User: Which surface of Bacillus subtilis competence protein ComGG does this antibody Fv cover?

Target: QYISRCMFEKETKELYIGENLLQNGVLLSIRHVLEERKGQEGTQQFLYGRVSYYIHDTSIKEQKEINLRVSTDSGTERTAQIVFDQKQKKLLRWTE

Starting design: VH: QVQLVQSGAEVKKPGSSVKVSCKASGYTFSDYSISWVRQAPGQGLEYLGIISLPVGFTNYNEKFKGRVTITADKSTSTAYMELSSLRSEDTAVYYCARRDPDDDDDDDDVVVWGQGTMVTVSS VL: DVVMTQSPLSLPVTLGQPASISCRSSQSLLSSKGNTYLYWFQQRPGQSPRRLIYKVSNRDSGVPDRFSGSGSGTDFTLKISRVEAEDVGVYYCMQELRAPITFGQGTKLEIK

Co-folded model of the target and the binder:
């Protein structure tokens, strides 16, 4: 029972860290688009892990499709794809 | 010292394919992206595509209509570019180039190039 | 795609004289944050391209101060104040504001 509770708490913390990194990645990639920074990719190290993203055009000129990968320091990886409309400044889709 | 060493020159027949390798050393391979550019004799540079190792994503210049495939092998720190259905117009020097992942506007953005691989397509 | 147009395409220059290369983009290269993503590359005979100038006017490390870049918006210039024998090669402008990255057609500099 004690071992099971410890495993549950560790899994919950890891899930929270992954979610936090992913939210930061989404914000960073949207900032990249809005600020018109050079290139189509970025990487950022955070205290608990790393975020990377790649931005590419869609058939709709105002909309960018962004692929993200996050890695926690313990090795958990998550990926996501978002669609962001830079004219409306709205996140249209988030798929994990 | 960051280096990109490419495979040697190739002579190919029209309709065949070529796979050029680009072996990286002197840095953490999985932290960077590798792009591919070619230069036909007497002509300028032409972008083929990129593999983003940090994201695990590959993007291609649409001009090549699905003929180009870019891959990587992290265990050997080697990127590959394969061009299929070769035509005489594909005769060119093919370069791999590492892109600096730091997009900070004020930083020295050093682009490291491979030495080039001549691919000749002739009947 | 952003089209980059260089002139001249061939530039014979007497040793020790100045050289000037023009590059025009089909769209402004100025970002909303005020940066202009225009670059100059040099390709010496038989060598890979080498970046000379980043963001219009900034010389890369090891680039002699006889090279200078200028311009804004859609019109840019690379100048060499006194051409030396080692400057022979092809010069390209490149933009990195809009995907995909695109290059000018190149300017071949020769000593006449």
């Amino acid at each position: 029972q004690y071992i099971s509770r410890c495993m549950f708490e560790k899994e919950t913390k890891e899930l929270y860290i992954g979610e936090n990194l992913l939210q930061n990645g989404v914000l960073l990639s949207i900032r990249h688009v809005l600020e018109e920074r050079k290139g189509q990719e970025g990487t950022q190290q955070f205290l608990y892990g790393r975020v990377s993203y790649y931005i590419h055009d869609t058939s709709i000129k105002e909309q960018k499709e962004i692929n993200l990968r996050v890695s926690t320091d313990s090795g958990t990886e998550r990926t996501a794809q978002i669609v962001f409309d830079q004219k409306q400044k709205k996140l249209l889709r988030w798929t994990e | 010292q960051v280096q990109l060493v490419q495979s040697g020159a190739e002579v190919k027949k029209p309709g065949s394919s070529v796979k050029v390798s680009c072996k990286a050393s002197g840095y953490t391979f999985s932290d960077y992206s590798i792009s591919w550019v070619r230069q036909a004799p007497g002509q300028g540079l032409e972008y083929l595509g990129i593999i983003s190792l940090p994201v695990g994503f590959t993007n291609y210049n649409e001009k090549f209509k699905g003929r180009v495939t870019i891959t990587a092998d992290k265990s050997t720190s080697t990127a590959y570019m394969e061009l299929s259905s070769l035509r005489s117009e594909d005769t060119a020097v093919y370069y791999c180039a590492r892109r600096d992942p730091d997009d900070d506007d004020d930083d020295d953005d050093v682009v490291v190039w491979g030495q080039g691989t001549m691919v000749t397509v002739s009947s | 795609d952003v089209v980059m147009t260089q002139s001249p395409l061939s530039l014979p220059v007497t040793l020790g004289q100045p050289a000037s290369i023009s590059c025009r983009s089909s769209q402004s290269l100025l970002s909303s944050k005020g940066n202009t993503y225009l670059y100059w590359f040099q390709q010496r005979p038989g060598q890979s391209p080498r970046r000379l100038i980043y963001k219009v006017s900034n010389r890369d490390s090891g680039v002699p101060d006889r090279f200078s870049g200028s311009g804004s918006g859609t019109d840019f210039t690379l100048k060499i104040s006194r051409v030396e024998a080692e400057d022979v090669g092809v010069y390209y402008c490149m933009q990195e504001l809009r995907a995909p990255i695109t290059f000018g057609q190149g300017t071949k500099l020769e000593i006449k």

Model: It covers an exposed face of the target's strands, around Tyr54, and the charged loop from Glu36 to Gln40. All structures and binding effects here come from computation, not measurement. Numbering is sequential along each chain. Binder residues are marked heavy or light, and each variant is compared with the parent sequence, the best design so far.

User: Light Arg98 in CDR-L3 forms a salt bridge with target Glu36. What does R98K do?

Model: Computed binding stays about level, so the substitution is not kept. Lysine only grazes Glu36, which hints that this bridge contributes little.

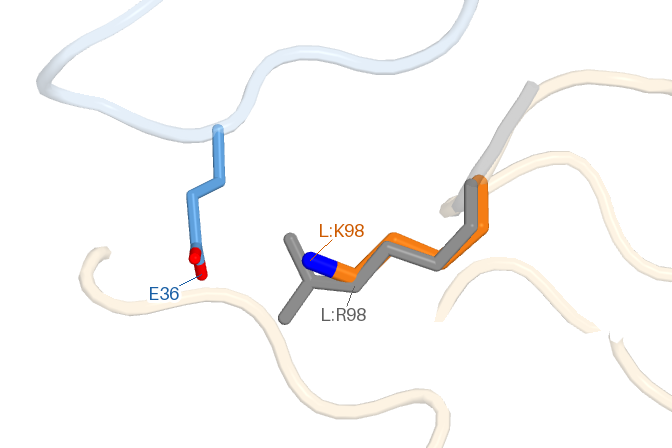
Light R98K beside target Glu36, with the old side chain gray, the new one orange and target residues blue. Dashes in these pictures mark polar contacts in a single prediction; the discussion ignores those that don't recur across predictions.

User: Heavy Val55 in CDR-H2 rests against target Ser52, Tyr53, Tyr54 and Asn67, and its backbone hydrogen-bonds to Arg69. What about V55D?

Model: It is predicted to destabilize the complex severely, and no reliable binding arrangement emerges. The likely cost is burying a charge where a small nonpolar group fits.

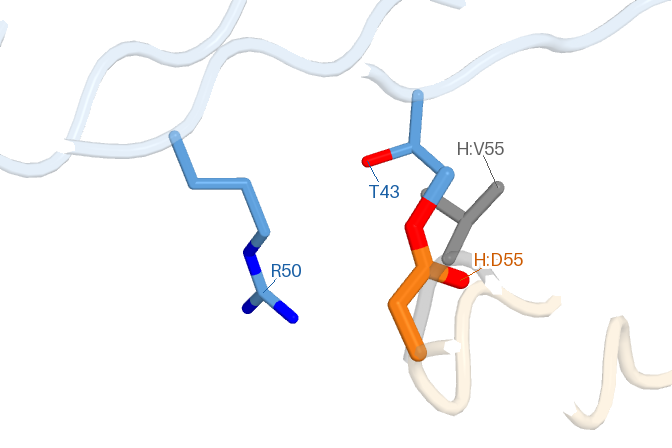
Heavy V55D with target Thr43 and Arg50, the old binder overlaid on the new pose.

User: Light Leu30 brushes target Glu36, and light Glu96 lies against target Gly39. How does L30A/E96Q fare?

Model: Computed binding goes down sharply, and the antibody's placement becomes uncertain. The leucine may support its loop, or the glutamate's charge may matter near target Lys38, but this pair cannot separate the two.

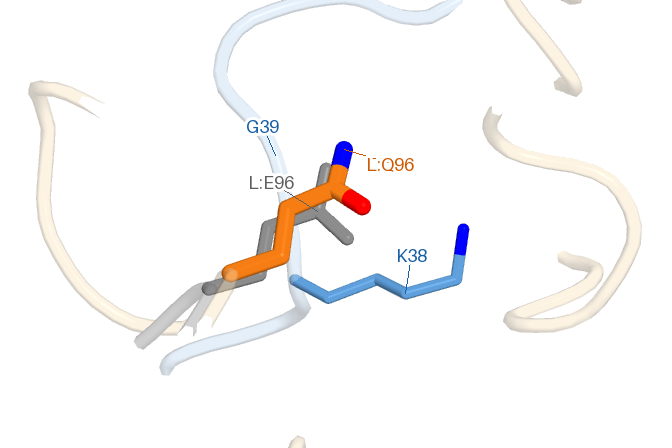
Light E96Q with target Lys38 and Gly39.

User: What if light Arg98, the partner of target Glu36, is replaced through R98N?

Model: Computed binding goes down. Asparagine makes no lasting target contact, and the heavy chain's salt bridges to target Arg50 and Lys38 disappear, so the cost may come from a wider shift of the interface.

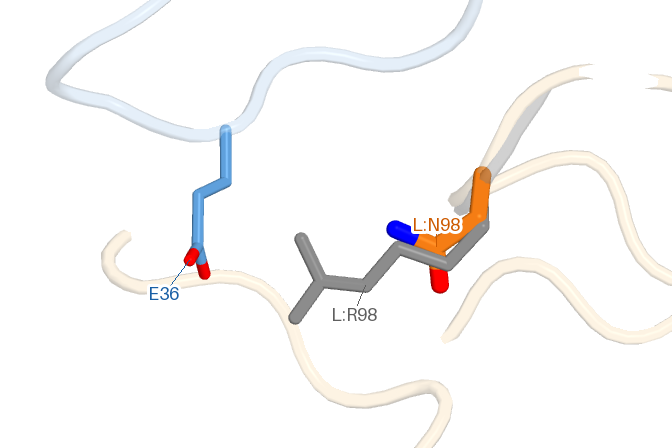
Light R98N with target Glu36.

User: Heavy Asp104 in CDR-H3 only just reaches target Arg37. What happens with D104E?

Model: This is predicted to stabilize the complex, and the variant becomes the parent sequence. Glutamate lies against Leu28 and Arg31 on the target's helix and forms a salt bridge with Arg31. Heavy Asp102 also gains a bridge to target Arg37. One extra methylene apparently supplies useful reach, outweighing the like charge of nearby target Glu35.

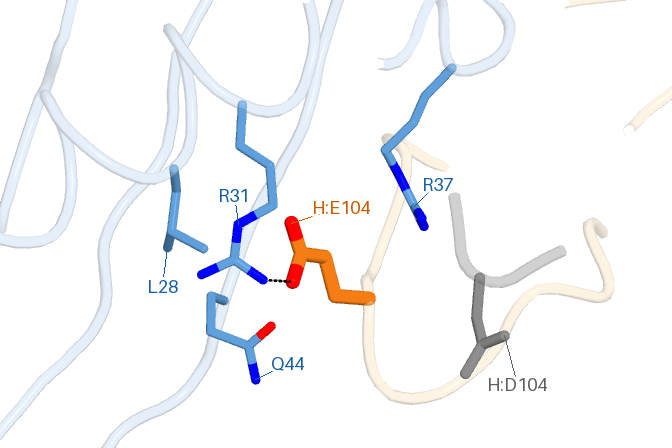
Heavy D104E with target Leu28, Arg31, Arg37 and Gln44, the old binder overlaid on the new pose.

User: The backbone of heavy Pro54 hydrogen-bonds to target Arg69. What follows from P54S?

Model: A large drop in computed binding. Serine scarcely meets target Ser52 and Arg69, and heavy Val55 and Asn59 both lose their packing against target Tyr54. Proline's rigid ring probably holds CDR-H2 in a shape that fits the strands.

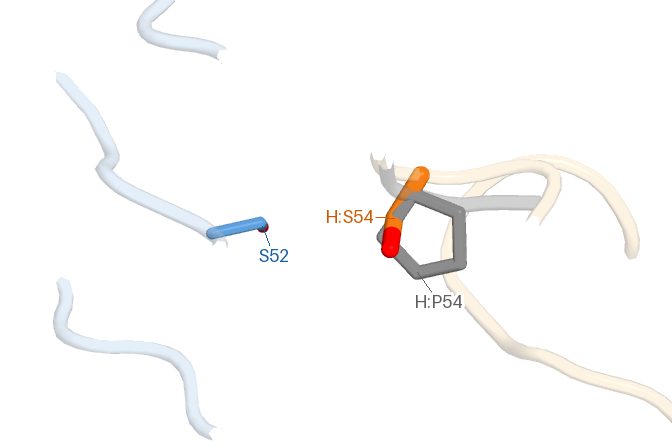
Heavy P54S with target Ser52.

User: Heavy Phe57 sits against target Tyr54, His56 and Asn67, while heavy Asp103 skims target Arg37, Thr43 and Gln44. And F57H/D103T?

Model: Computed binding goes up, and both substitutions enter the parent sequence. Histidine keeps the ring contacts and adds a hydrogen bond to target His56, while threonine only grazes target Thr43. Either the new bond or one less charge in a very acidic CDR-H3 could be responsible; this variant alone cannot say.

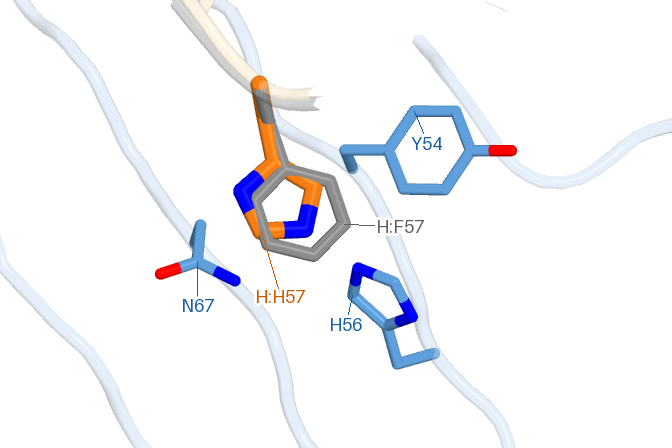
Heavy F57H with target Tyr54, His56 and Asn67.

User: Heavy Asp102 contacts target His32, forms a salt bridge with Arg37 and pairs backbone to backbone with Glu41 and Thr43. What does D102Y do?

Model: It is predicted to destabilize the complex. Tyrosine retains the packing and backbone bonds, but offers Arg37 a hydrogen bond in place of the bridge. It may give up a charge pair without compensation, or its bulk may suit the loop poorly.

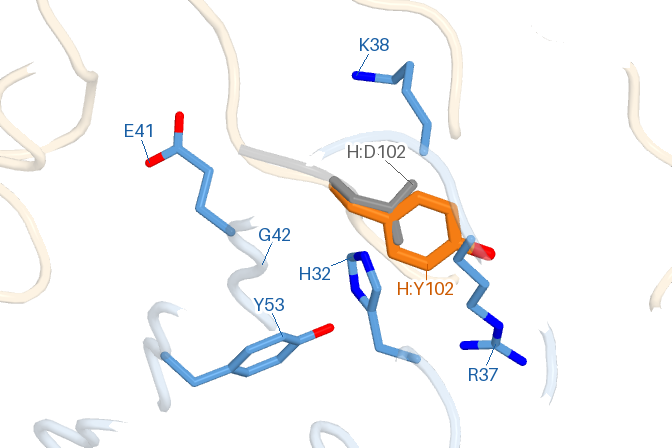
Heavy D102Y with target His32, Arg37, Glu41 and their neighbours.

User: Back at light Arg98 and its bridge to target Glu36, how about R98T?

Model: Computed binding is essentially unchanged, and arginine stays. Threonine, like asparagine, has no steady hold on the target. The bridge therefore looks dispensable, and its loss alone does not explain R98N.

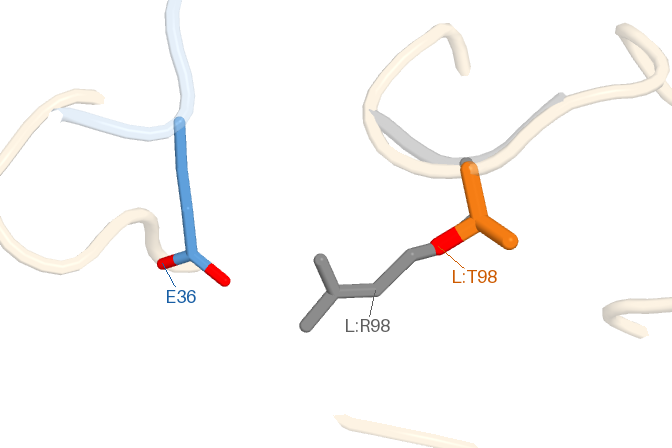
Light R98T with target Glu36.

User: Light Ser31 in CDR-L1 also touches target Glu36. What comes of S31K?

Model: The predicted effect is neutral, so the parent sequence stands. Lysine keeps the contact and hydrogen-bonds to the Glu36 backbone, but neighbouring light Ser32 loses hydrogen bonds, plausibly an even trade.

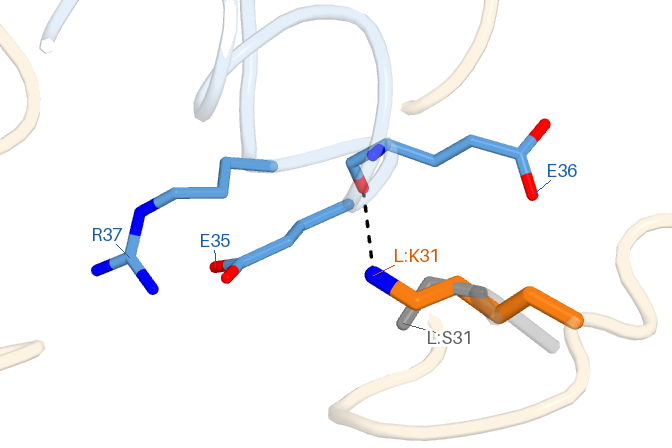
Light S31K with target Glu35, Glu36 and Arg37.

User: Heavy His57 lies against target Tyr54, His56 and Asn67, with a hydrogen bond to His56. What if H57F reverts it?

Model: Computed binding hardly moves, and histidine is retained. Phenylalanine covers the same residues without the hydrogen bond. That suggests either ring serves, and points to heavy D103T as the source of the earlier gain.

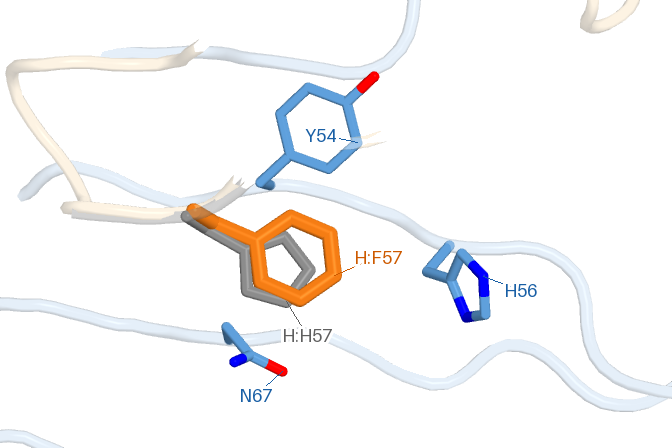
Heavy H57F with target Tyr54, His56 and Asn67.

User: And heavy H57K, starting from those same histidine contacts?

Model: Here computed binding goes down. Lysine holds on to target Asn67 but leaves Tyr54 and His56. A flexible charged chain seems a poor substitute for a flat ring against these aromatic residues.

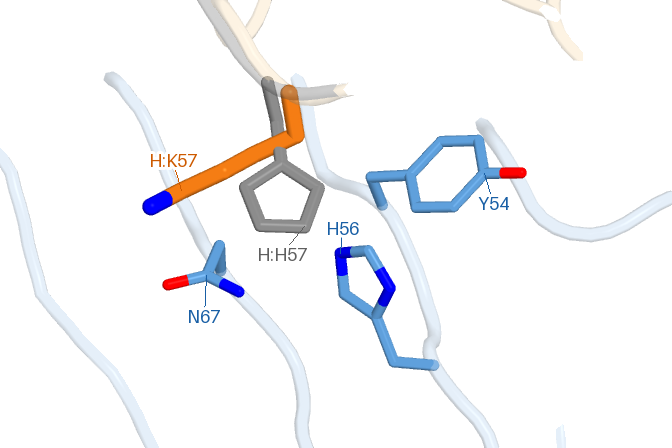
Heavy H57K with target Tyr54, His56 and Asn67.

User: Heavy Glu104 touches target Leu28, bridges to Arg31 and bonds through its backbone to Arg37. Light Ser32 hydrogen-bonds with target Leu34, Glu35 and Glu36. What about E104Y/S32K?

Model: Predicted stability is about the same, and neither is adopted. Tyrosine spreads over target Leu28, Arg31, Arg37 and Tyr53, hydrogen-bonding to Tyr53 and the Leu28 backbone. Lysine engages only target Glu36. Broader packing may replace the salt bridge, though the substitutions could also offset each other.

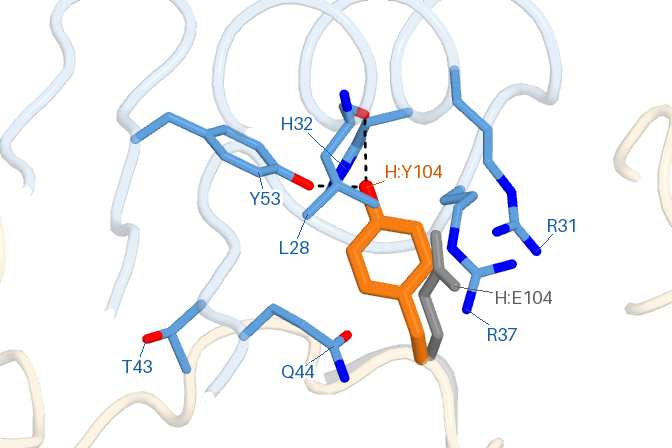
Heavy E104Y with target Leu28, Arg31, Arg37, Tyr53 and their neighbours.

User: Heavy Asp102 still has its contact with target His32, its bridge to Arg37 and its backbone bonds to Glu41 and Thr43. How does D102P fare?

Model: Computed binding goes up slightly, making this the parent sequence. Proline gives up the bridge, settles against target Lys38, Glu41 and Gly42, and keeps the backbone bond to Thr43. Since tyrosine also loses the bridge, proline presumably compensates through its different packing or by stiffening the loop.

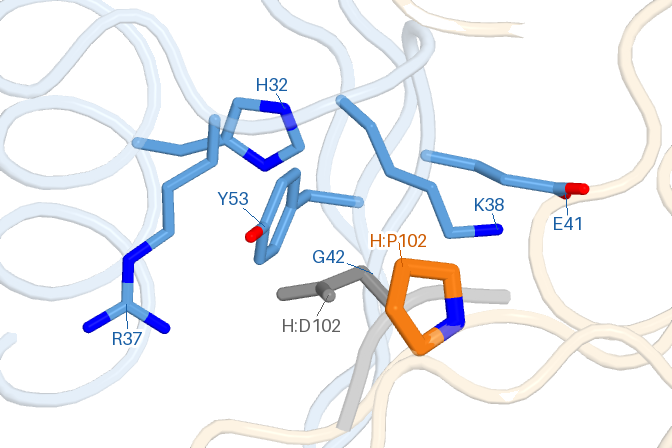
Heavy D102P with target Arg37, Lys38, Glu41, Gly42 and their neighbours.

User: Heavy Thr103 now rests on target Thr43, and light Glu96 forms a salt bridge with target Lys38. What does T103D/E96D do?

Model: The pair is predicted to destabilize the complex greatly. Heavy Asp103 leaves Thr43 and only brushes target Arg37, whereas light Asp96 keeps the bridge and adds a backbone bond to target Gly39. Losing threonine is the likelier cause, consistent with the earlier gain, but it is not isolated here.

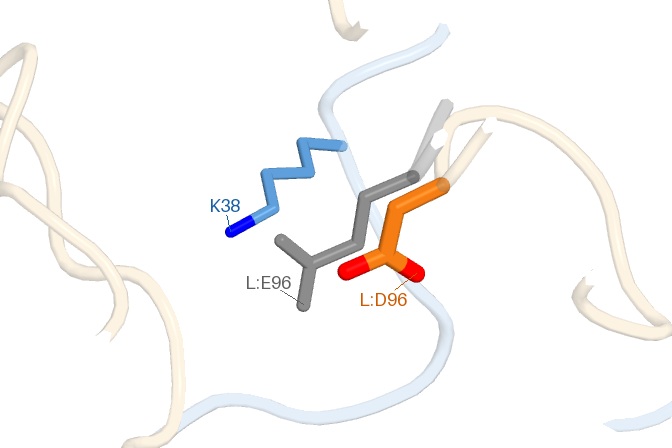
Light E96D with target Lys38.

User: Which design comes out best overall?

Model: The one carrying heavy F57H/D102P/D103T/D104E, with the light chain unchanged. Its computed binding is far above that of the starting design, and its interface is predicted with confidence.

Final design: VH: QVQLVQSGAEVKKPGSSVKVSCKASGYTFSDYSISWVRQAPGQGLEYLGIISLPVGHTNYNEKFKGRVTITADKSTSTAYMELSSLRSEDTAVYYCARRDPPTEDDDDDVVVWGQGTMVTVSS VL: DVVMTQSPLSLPVTLGQPASISCRSSQSLLSSKGNTYLYWFQQRPGQSPRRLIYKVSNRDSGVPDRFSGSGSGTDFTLKISRVEAEDVGVYYCMQELRAPITFGQGTKLEIK

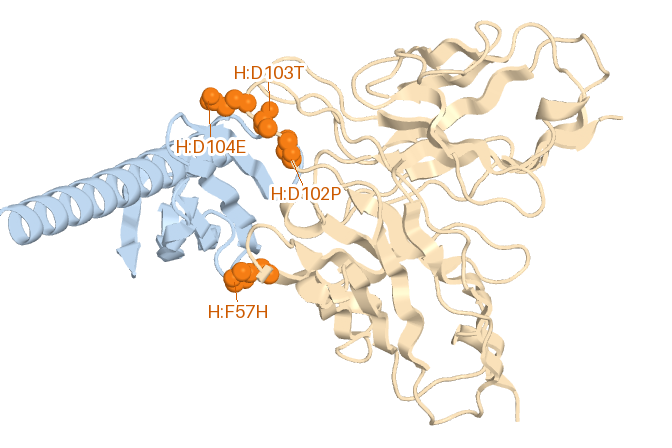
The final complex, with the target pale blue, the binder pale orange and side chains that differ from the start as orange spheres.

User: What does this target want from a binder?

Model: On the strands around target Tyr54, the predictions favor rigid heavy Pro54, small nonpolar heavy Val55 and a ring, histidine or phenylalanine, at heavy 57. In CDR-H3 they favor proline at heavy 102 by a small margin, uncharged threonine at heavy 103, and a side chain at heavy 104 long enough to reach target Leu28 and Arg31: glutamate, or possibly tyrosine.

Light Glu96 pairs with target Lys38 and seems worth preserving along with light Leu30, although neither is varied alone. Near target Glu36, light 31 tolerates lysine and light 98 tolerates lysine or threonine, without predicted gain. The predictions argue against serine at heavy 54, aspartate at heavy 55 and probably 103, lysine at heavy 57, tyrosine at heavy 102 and asparagine at light 98.